User: The target is the bacterial Rho-binding antiterminator.

Target sequence: MSRISQDDVGRCDFLDVLEEAVTRGRPVAVQLRAGETFIDQLLDVLTENGDEFAVFRQHDRVSIGEISAVSRPEPSRAP

Starting minibinder: SVEEAIREIRRLLVRKGASPIMVDLVLYVIYEEYGGDAYYPLLREAREFEGMNADEIREYVRRWRRRKRAQ

The two are predicted to dock like this:
């Protein structure tokens, strides 16, 4: 699966990508606008005080606006 | 038929502004909720979706997910 950029697809479509990942239980590779990257399970997308946040299993939650892009982690054949 | 009902729901959701991803996700949710014979549930949900916009359709998926988690 190709990298999906929030700036390219827009906020609403980007949210739908995240909703699918949460609902289907797929891990995501996340690229933050600040430059950090990580792979994690996306547990929820929630709204608090007019902001939306991605909630992860092993990383602190982040505002959707802080996310530059997501992609599907590539399968690894290495043990 | 189930295929015809799915096609009509897809057209309706697209007309309401749901993205292709969200359309597929809504159909997935309905299948997970009602099992293999989703024809009548799809017809019932079509009536509900007629009154929704794209944001409300996304919220439908979120509510379903949160209900599943609470069980």

All structures and binding outcomes here are computed predictions, not experimental measurements.

What does S19Y/L25R do to the binder?

Expert: The binder's Ser19, in a loop, hydrogen-bonds to target Asp16, while its Leu25, in helix 2, rests against target Glu19, Glu20 and Thr23. Computed binding goes down sharply. No reliable pose emerges, possibly because both larger side chains crowd the target's helix.

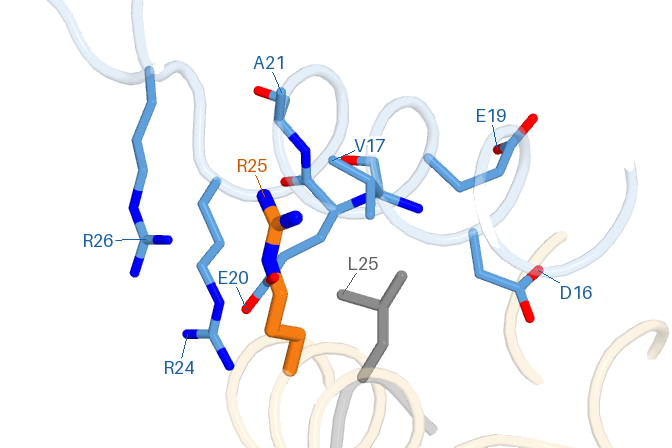
L25R overlaid on the starting pose near target Glu19 and Glu20, with the old side chain gray, the new one orange and target residues blue. These views use one predicted model apiece and draw its polar contacts as dashes; the discussion ignores those that don't recur across predictions.

User: What about I21V/L25K/R58Y?

Expert: Near Leu25, binder Ile21 touches target Asp16, Val17 and Glu20. Arg58, in the binder's helix 4, forms a salt bridge with target Asp16, hydrogen-bonds to the Cys12 backbone and touches Leu15 and Glu19. Computed binding falls steeply, leaving the binder's placement uncertain. Losing Arg58's charge pairing may contribute.

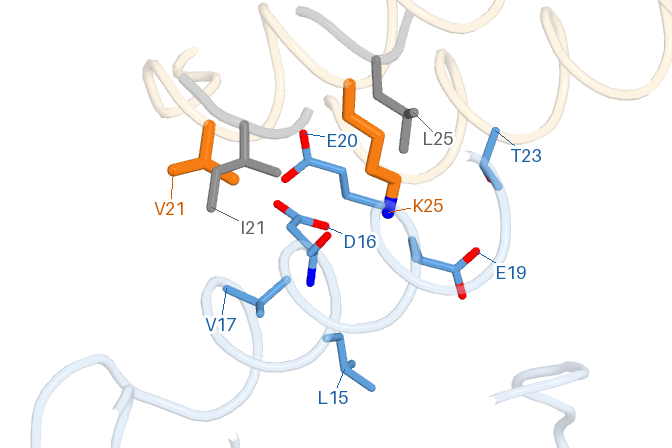
L25K and I21V overlaid on the starting pose, near target Asp16, Glu20 and Thr23.

User: And M22K/L25A?

Expert: Binder Met22 lies against target Asp16 and Glu19, one turn from binder Leu25. Computed binding goes far down, with no dependable pose. Lysine could complement these acids, but nonpolar packing may matter more here.

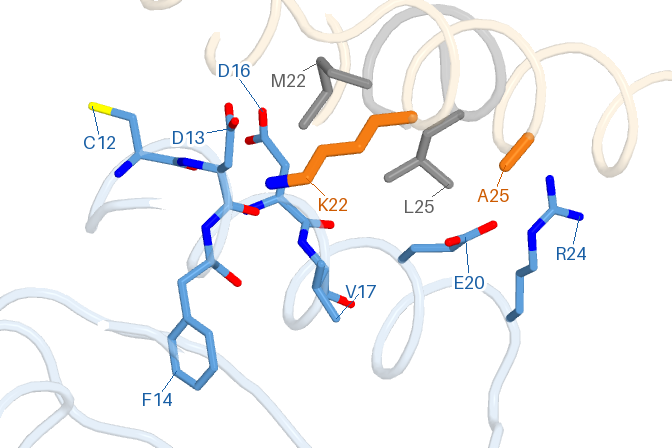
M22K/L25A overlaid on the starting pose, near target Asp16 and Glu20.

User: How does Y28D/R69E fare?

Expert: Binder Tyr28 touches target Thr23, and binder Arg69 pairs with target Asp44. There is a large drop in computed binding and no settled arrangement. An already acidic surface probably repels the added carboxylates.

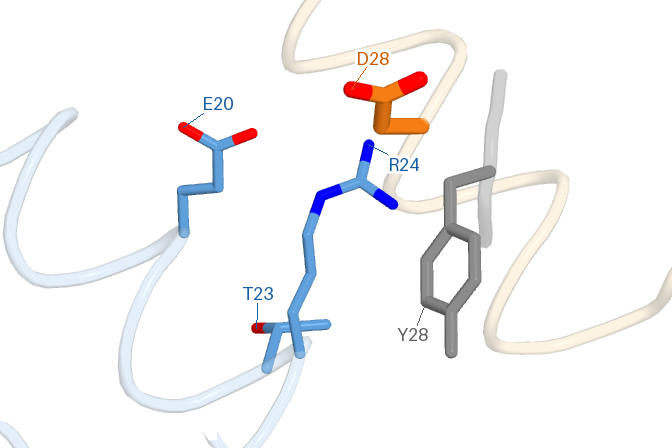
Y28D overlaid on the starting pose, near target Thr23 and Arg24.

User: What happens with R65K/R66N?

Expert: Both helix 4 arginines form salt bridges with target Asp44. Arg65 also engages target Glu19, Val22 and Thr23, while Arg66 hydrogen-bonds to the target's Val45 backbone. Computed binding goes down heavily, and the new contacts are uncertain. Lysine and asparagine may be unable to reproduce arginine's many-sided hydrogen bonding.

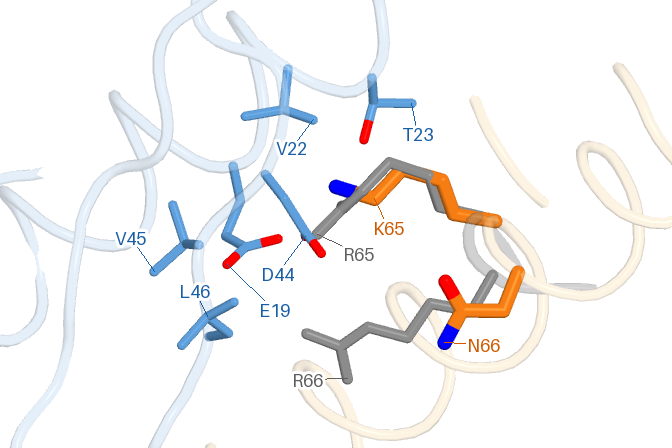
R65K/R66N overlaid on the starting pose, near target Glu19 and Asp44.

User: And L25A/R66Y/R69F?

Expert: Binder Leu25 covers part of the target's helix, and both arginines pair with Asp44 on a target strand. Computed binding plunges, without a convincing pose. The candidate probably sacrifices both packing and charge attraction.

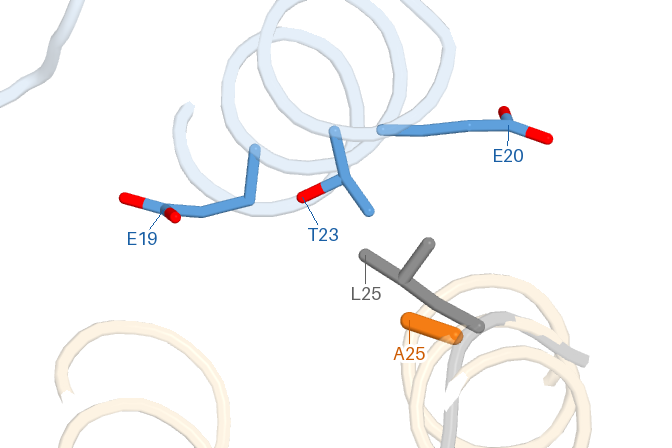
L25A overlaid on the starting pose, near target Glu19, Glu20 and Thr23.

User: What does Y28F/R62Y do?

Expert: Binder Tyr28 meets target Thr23, while binder Arg62 bridges target Glu19 and Glu52. Computed binding goes down greatly, and no clear pose forms. Losing the salt bridges seems a likelier cause than losing a hydroxyl, though neither substitution is tested alone.

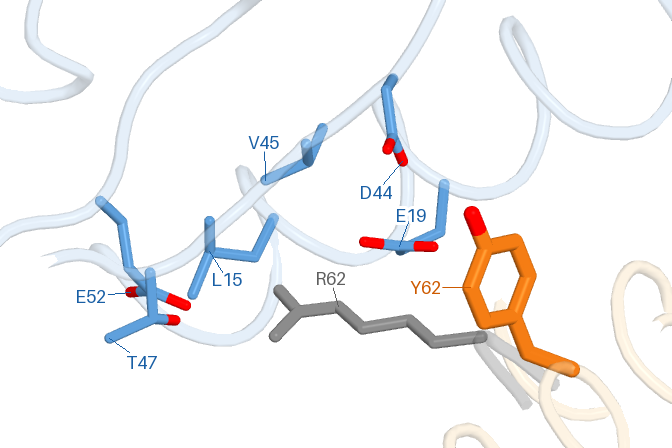
R62Y overlaid on the starting pose, near target Glu19 and Glu52.

User: What about I21V/Y60W?

Expert: Binder Ile21 sits against target Asp16, Val17 and Glu20, whereas Tyr60, in helix 4, has no persistent target contact. Computed binding goes up, making this candidate the incumbent, the design that further substitutions build on. Val21 still touches target Asp16 and Glu20, and Trp60 gains no steady contact, so the contacts do not explain the gain.

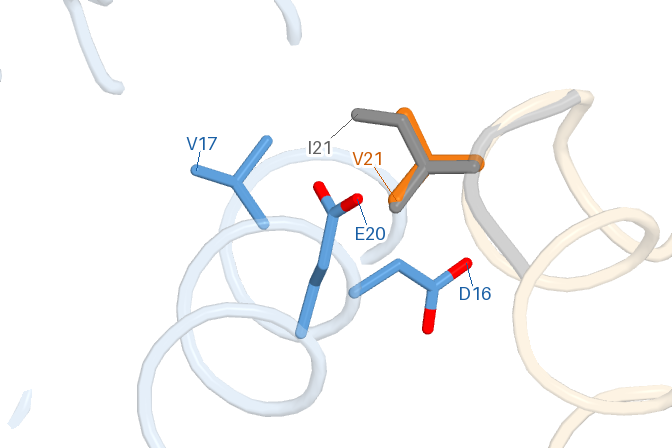
I21V beside target Asp16, Val17 and Glu20.

User: How does E3R/Y40G/D55E compare?

Expert: These residues, in binder helices 1, 3 and 4, make no lasting contact with the target. Computed binding drops far below the incumbent's, with no trustworthy pose. Contacts offer no explanation, although glycine might destabilize helix 3.

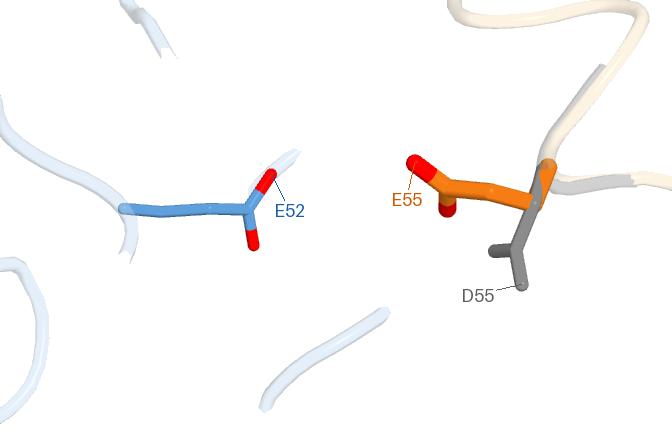
D55E overlaid on the incumbent's pose, near target Glu52.

User: And E50R/A54P?

Expert: Neither Glu50 in the binder's helix 3 nor Ala54 in its helix 4 consistently touches the target. Computed binding goes down sharply. The placement becomes unreliable, for reasons the contacts do not reveal.

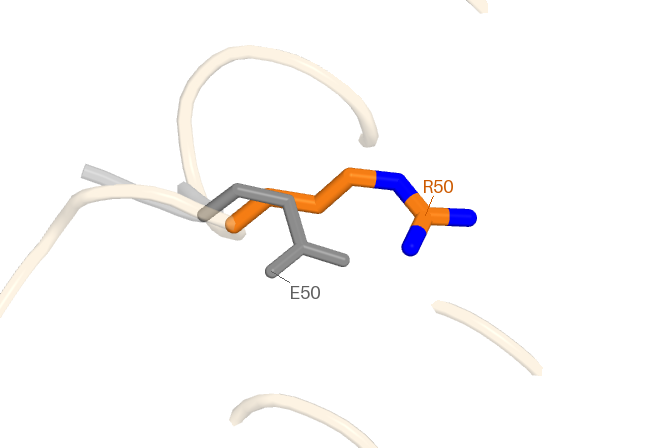
E50R overlaid on the incumbent's pose, with no target residue nearby.

User: What happens with R58Q/R65L?

Expert: Binder Arg58 pairs with target Asp16, and binder Arg65 with target Glu19 and Asp44. Computed binding falls a long way, leaving no clear pose. Neutral replacements cannot make those salt bridges, which likely explains the loss.

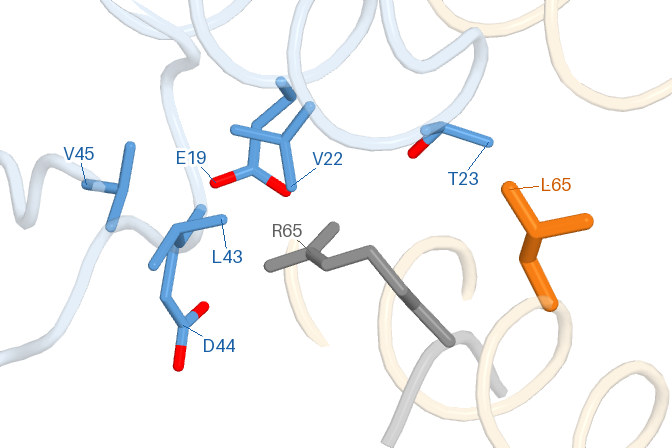
R65L overlaid on the incumbent's pose, near target Glu19 and Asp44.

User: What about E8R/R11E/Y31E?

Expert: The binder's Glu8 and Arg11, in helix 1, and Tyr31, in helix 2, have no steady target partners. Computed binding goes up, and all three substitutions join the incumbent. The new residues find no steady partners either, so any benefit is presumably indirect, perhaps through charge interactions within the binder.

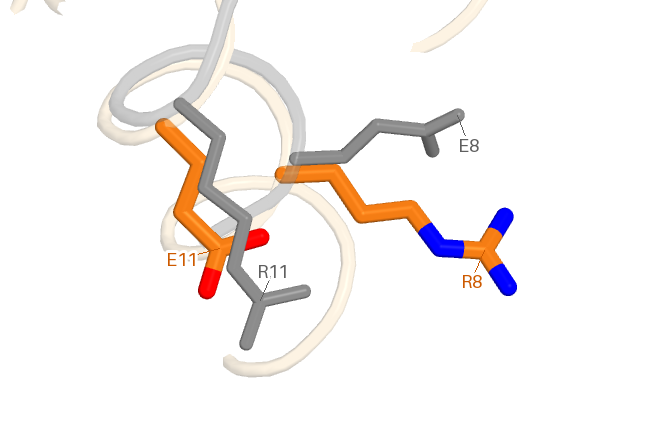
E8R and R11E, with no target residue nearby.

User: How does M22E/R62F/R65Q fare?

Expert: Binder Met22 touches target Asp16 and Glu19. The two arginines pair with target Glu19, Asp44 and Glu52 between them, and Arg62 now also touches target Val45. Computed binding goes steeply down, with no credible pose. Adding an acid while removing two positive charges probably spoils the electrostatic match.

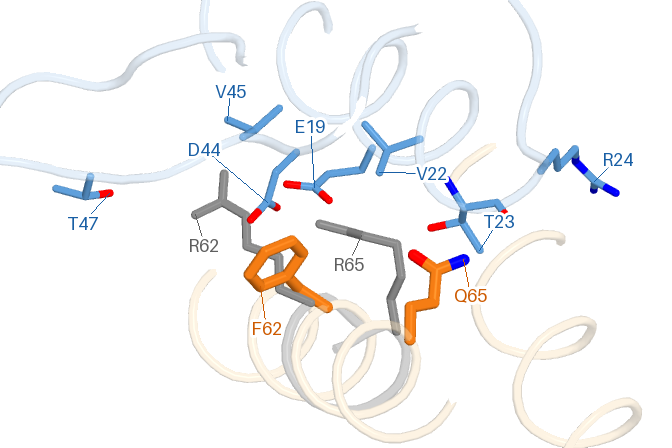
R62F and R65Q overlaid on the incumbent's pose, near target Glu19 and Asp44.

User: And S19Y/M22K?

Expert: Binder Ser19 and Met22 both meet target Asp16, through a hydrogen bond and packing respectively. The loss in computed binding is large, and the pose is unresolved. Tyrosine may be too bulky and lysine a poor packing substitute, but their effects cannot be separated.

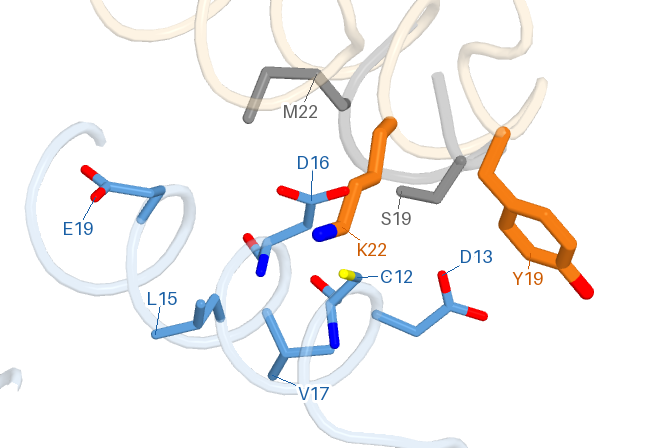
S19Y/M22K overlaid on the incumbent's pose, near target Asp16 and Glu19.

User: What does E45V/A54P do?

Expert: Binder Glu45, in helix 3, lacks a stable target contact, as does Ala54. Computed binding goes up, and this candidate becomes the incumbent. Neither new residue steadily touches the target, leaving the gain unexplained. Proline is tolerated here, which casts suspicion on E50R in the earlier pairing, although the surrounding sequence has also changed.

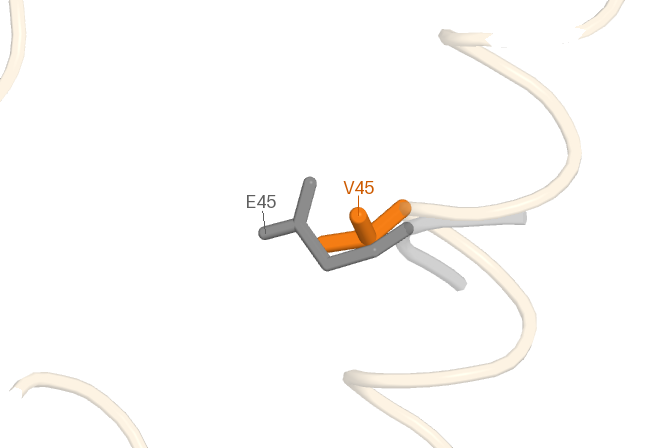
E45V, with no target residue nearby.

User: What about R58Y/R69F?

Expert: Binder Arg58 still holds target Asp16 and the Cys12 backbone, while binder Arg69 now hydrogen-bonds to the target's Leu43 backbone. Computed binding goes far down, and no new contacts can be trusted. Uncharged rings probably cannot replace these polar links.

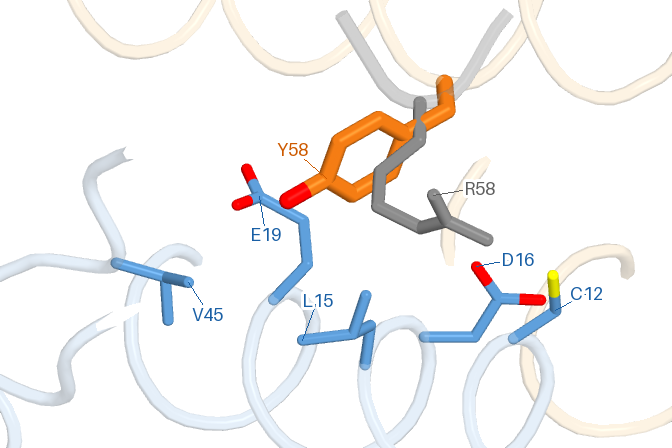
R58Y with target Cys12, Leu15, Asp16 and Glu19.

User: And V21F/Y28F/R65Y?

Expert: In the incumbent, Val21 touches target Asp16, Val17 and Glu20, Tyr28 touches target Thr23 and Arg24, and Arg65 bridges target Glu19 and Asp44. Computed binding drops severely, without a dependable pose. Crowding at position 21 and lost salt bridges at 65 are both plausible causes.

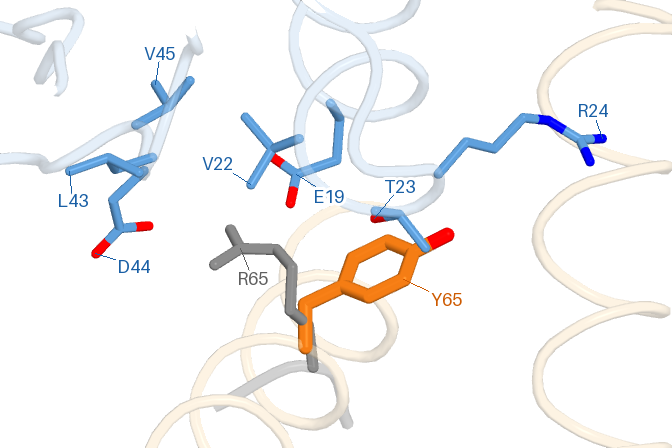
R65Y overlaid on the incumbent's pose, near target Glu19, Val22 and Asp44.

User: How does L25R/R65Q/R69P compare?

Expert: Binder Leu25 and Arg65 both meet target Glu19 and Thr23, while Arg65 and Arg69 reach the target's strand at Asp44 and Leu43 respectively. Computed binding goes down by a wide margin, and the placement is uncertain. Packing and charge pairing probably suffer, and proline may distort the end of helix 4.

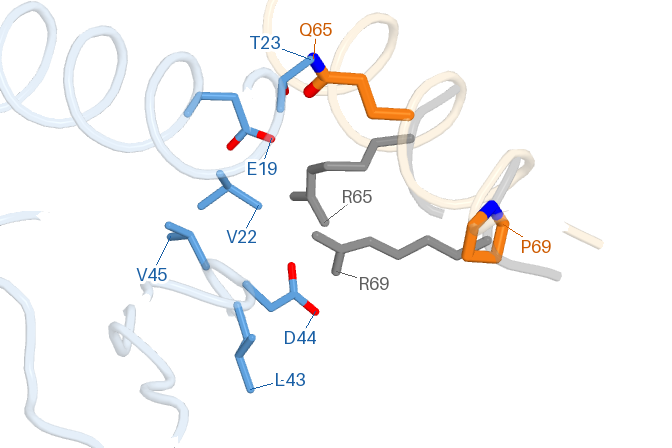
R65Q and R69P overlaid on the incumbent's pose, near target Glu19, Leu43 and Asp44.

User: Which design is best overall, and what does this target want?

Expert: The best carries E8R/R11E/I21V/Y31E/E45V/A54P/Y60W, and its computed binding is far above the start's, with a confidently predicted interface.

Final sequence: SVEEAIRRIRELLVRKGASPVMVDLVLYVIEEEYGGDAYYPLLRVAREFEGMNPDEIREWVRRWRRRKRAQ

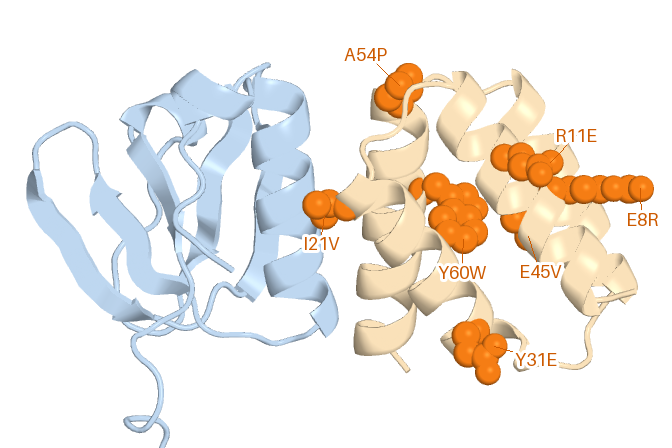
The final complex, with the target pale blue, the binder pale orange and the substituted side chains as orange spheres.

The predictions favor a binder that meets this acidic surface with arginines along helix 4: Arg58 for target Asp16, Arg62 for Glu19 and Glu52, Arg65 for Glu19 and Asp44, Arg66 for Asp44 and the Val45 backbone, and Arg69 for the Leu43 backbone. Alongside them, they favor a small hydrogen-bonding residue at binder position 19 and a largely nonpolar face on helix 2, where compact Val21, Met22, Leu25 and Tyr28 cover the target's helix from Asp16 to Arg24.

They disfavor replacing those arginines, putting charges at binder positions 22, 25 or 28, shrinking Leu25, or adding bulky rings at 19 or 21, though all these lessons come from combined substitutions. The predicted gains come from candidates that keep the interface chemistry intact and mostly change residues outside it.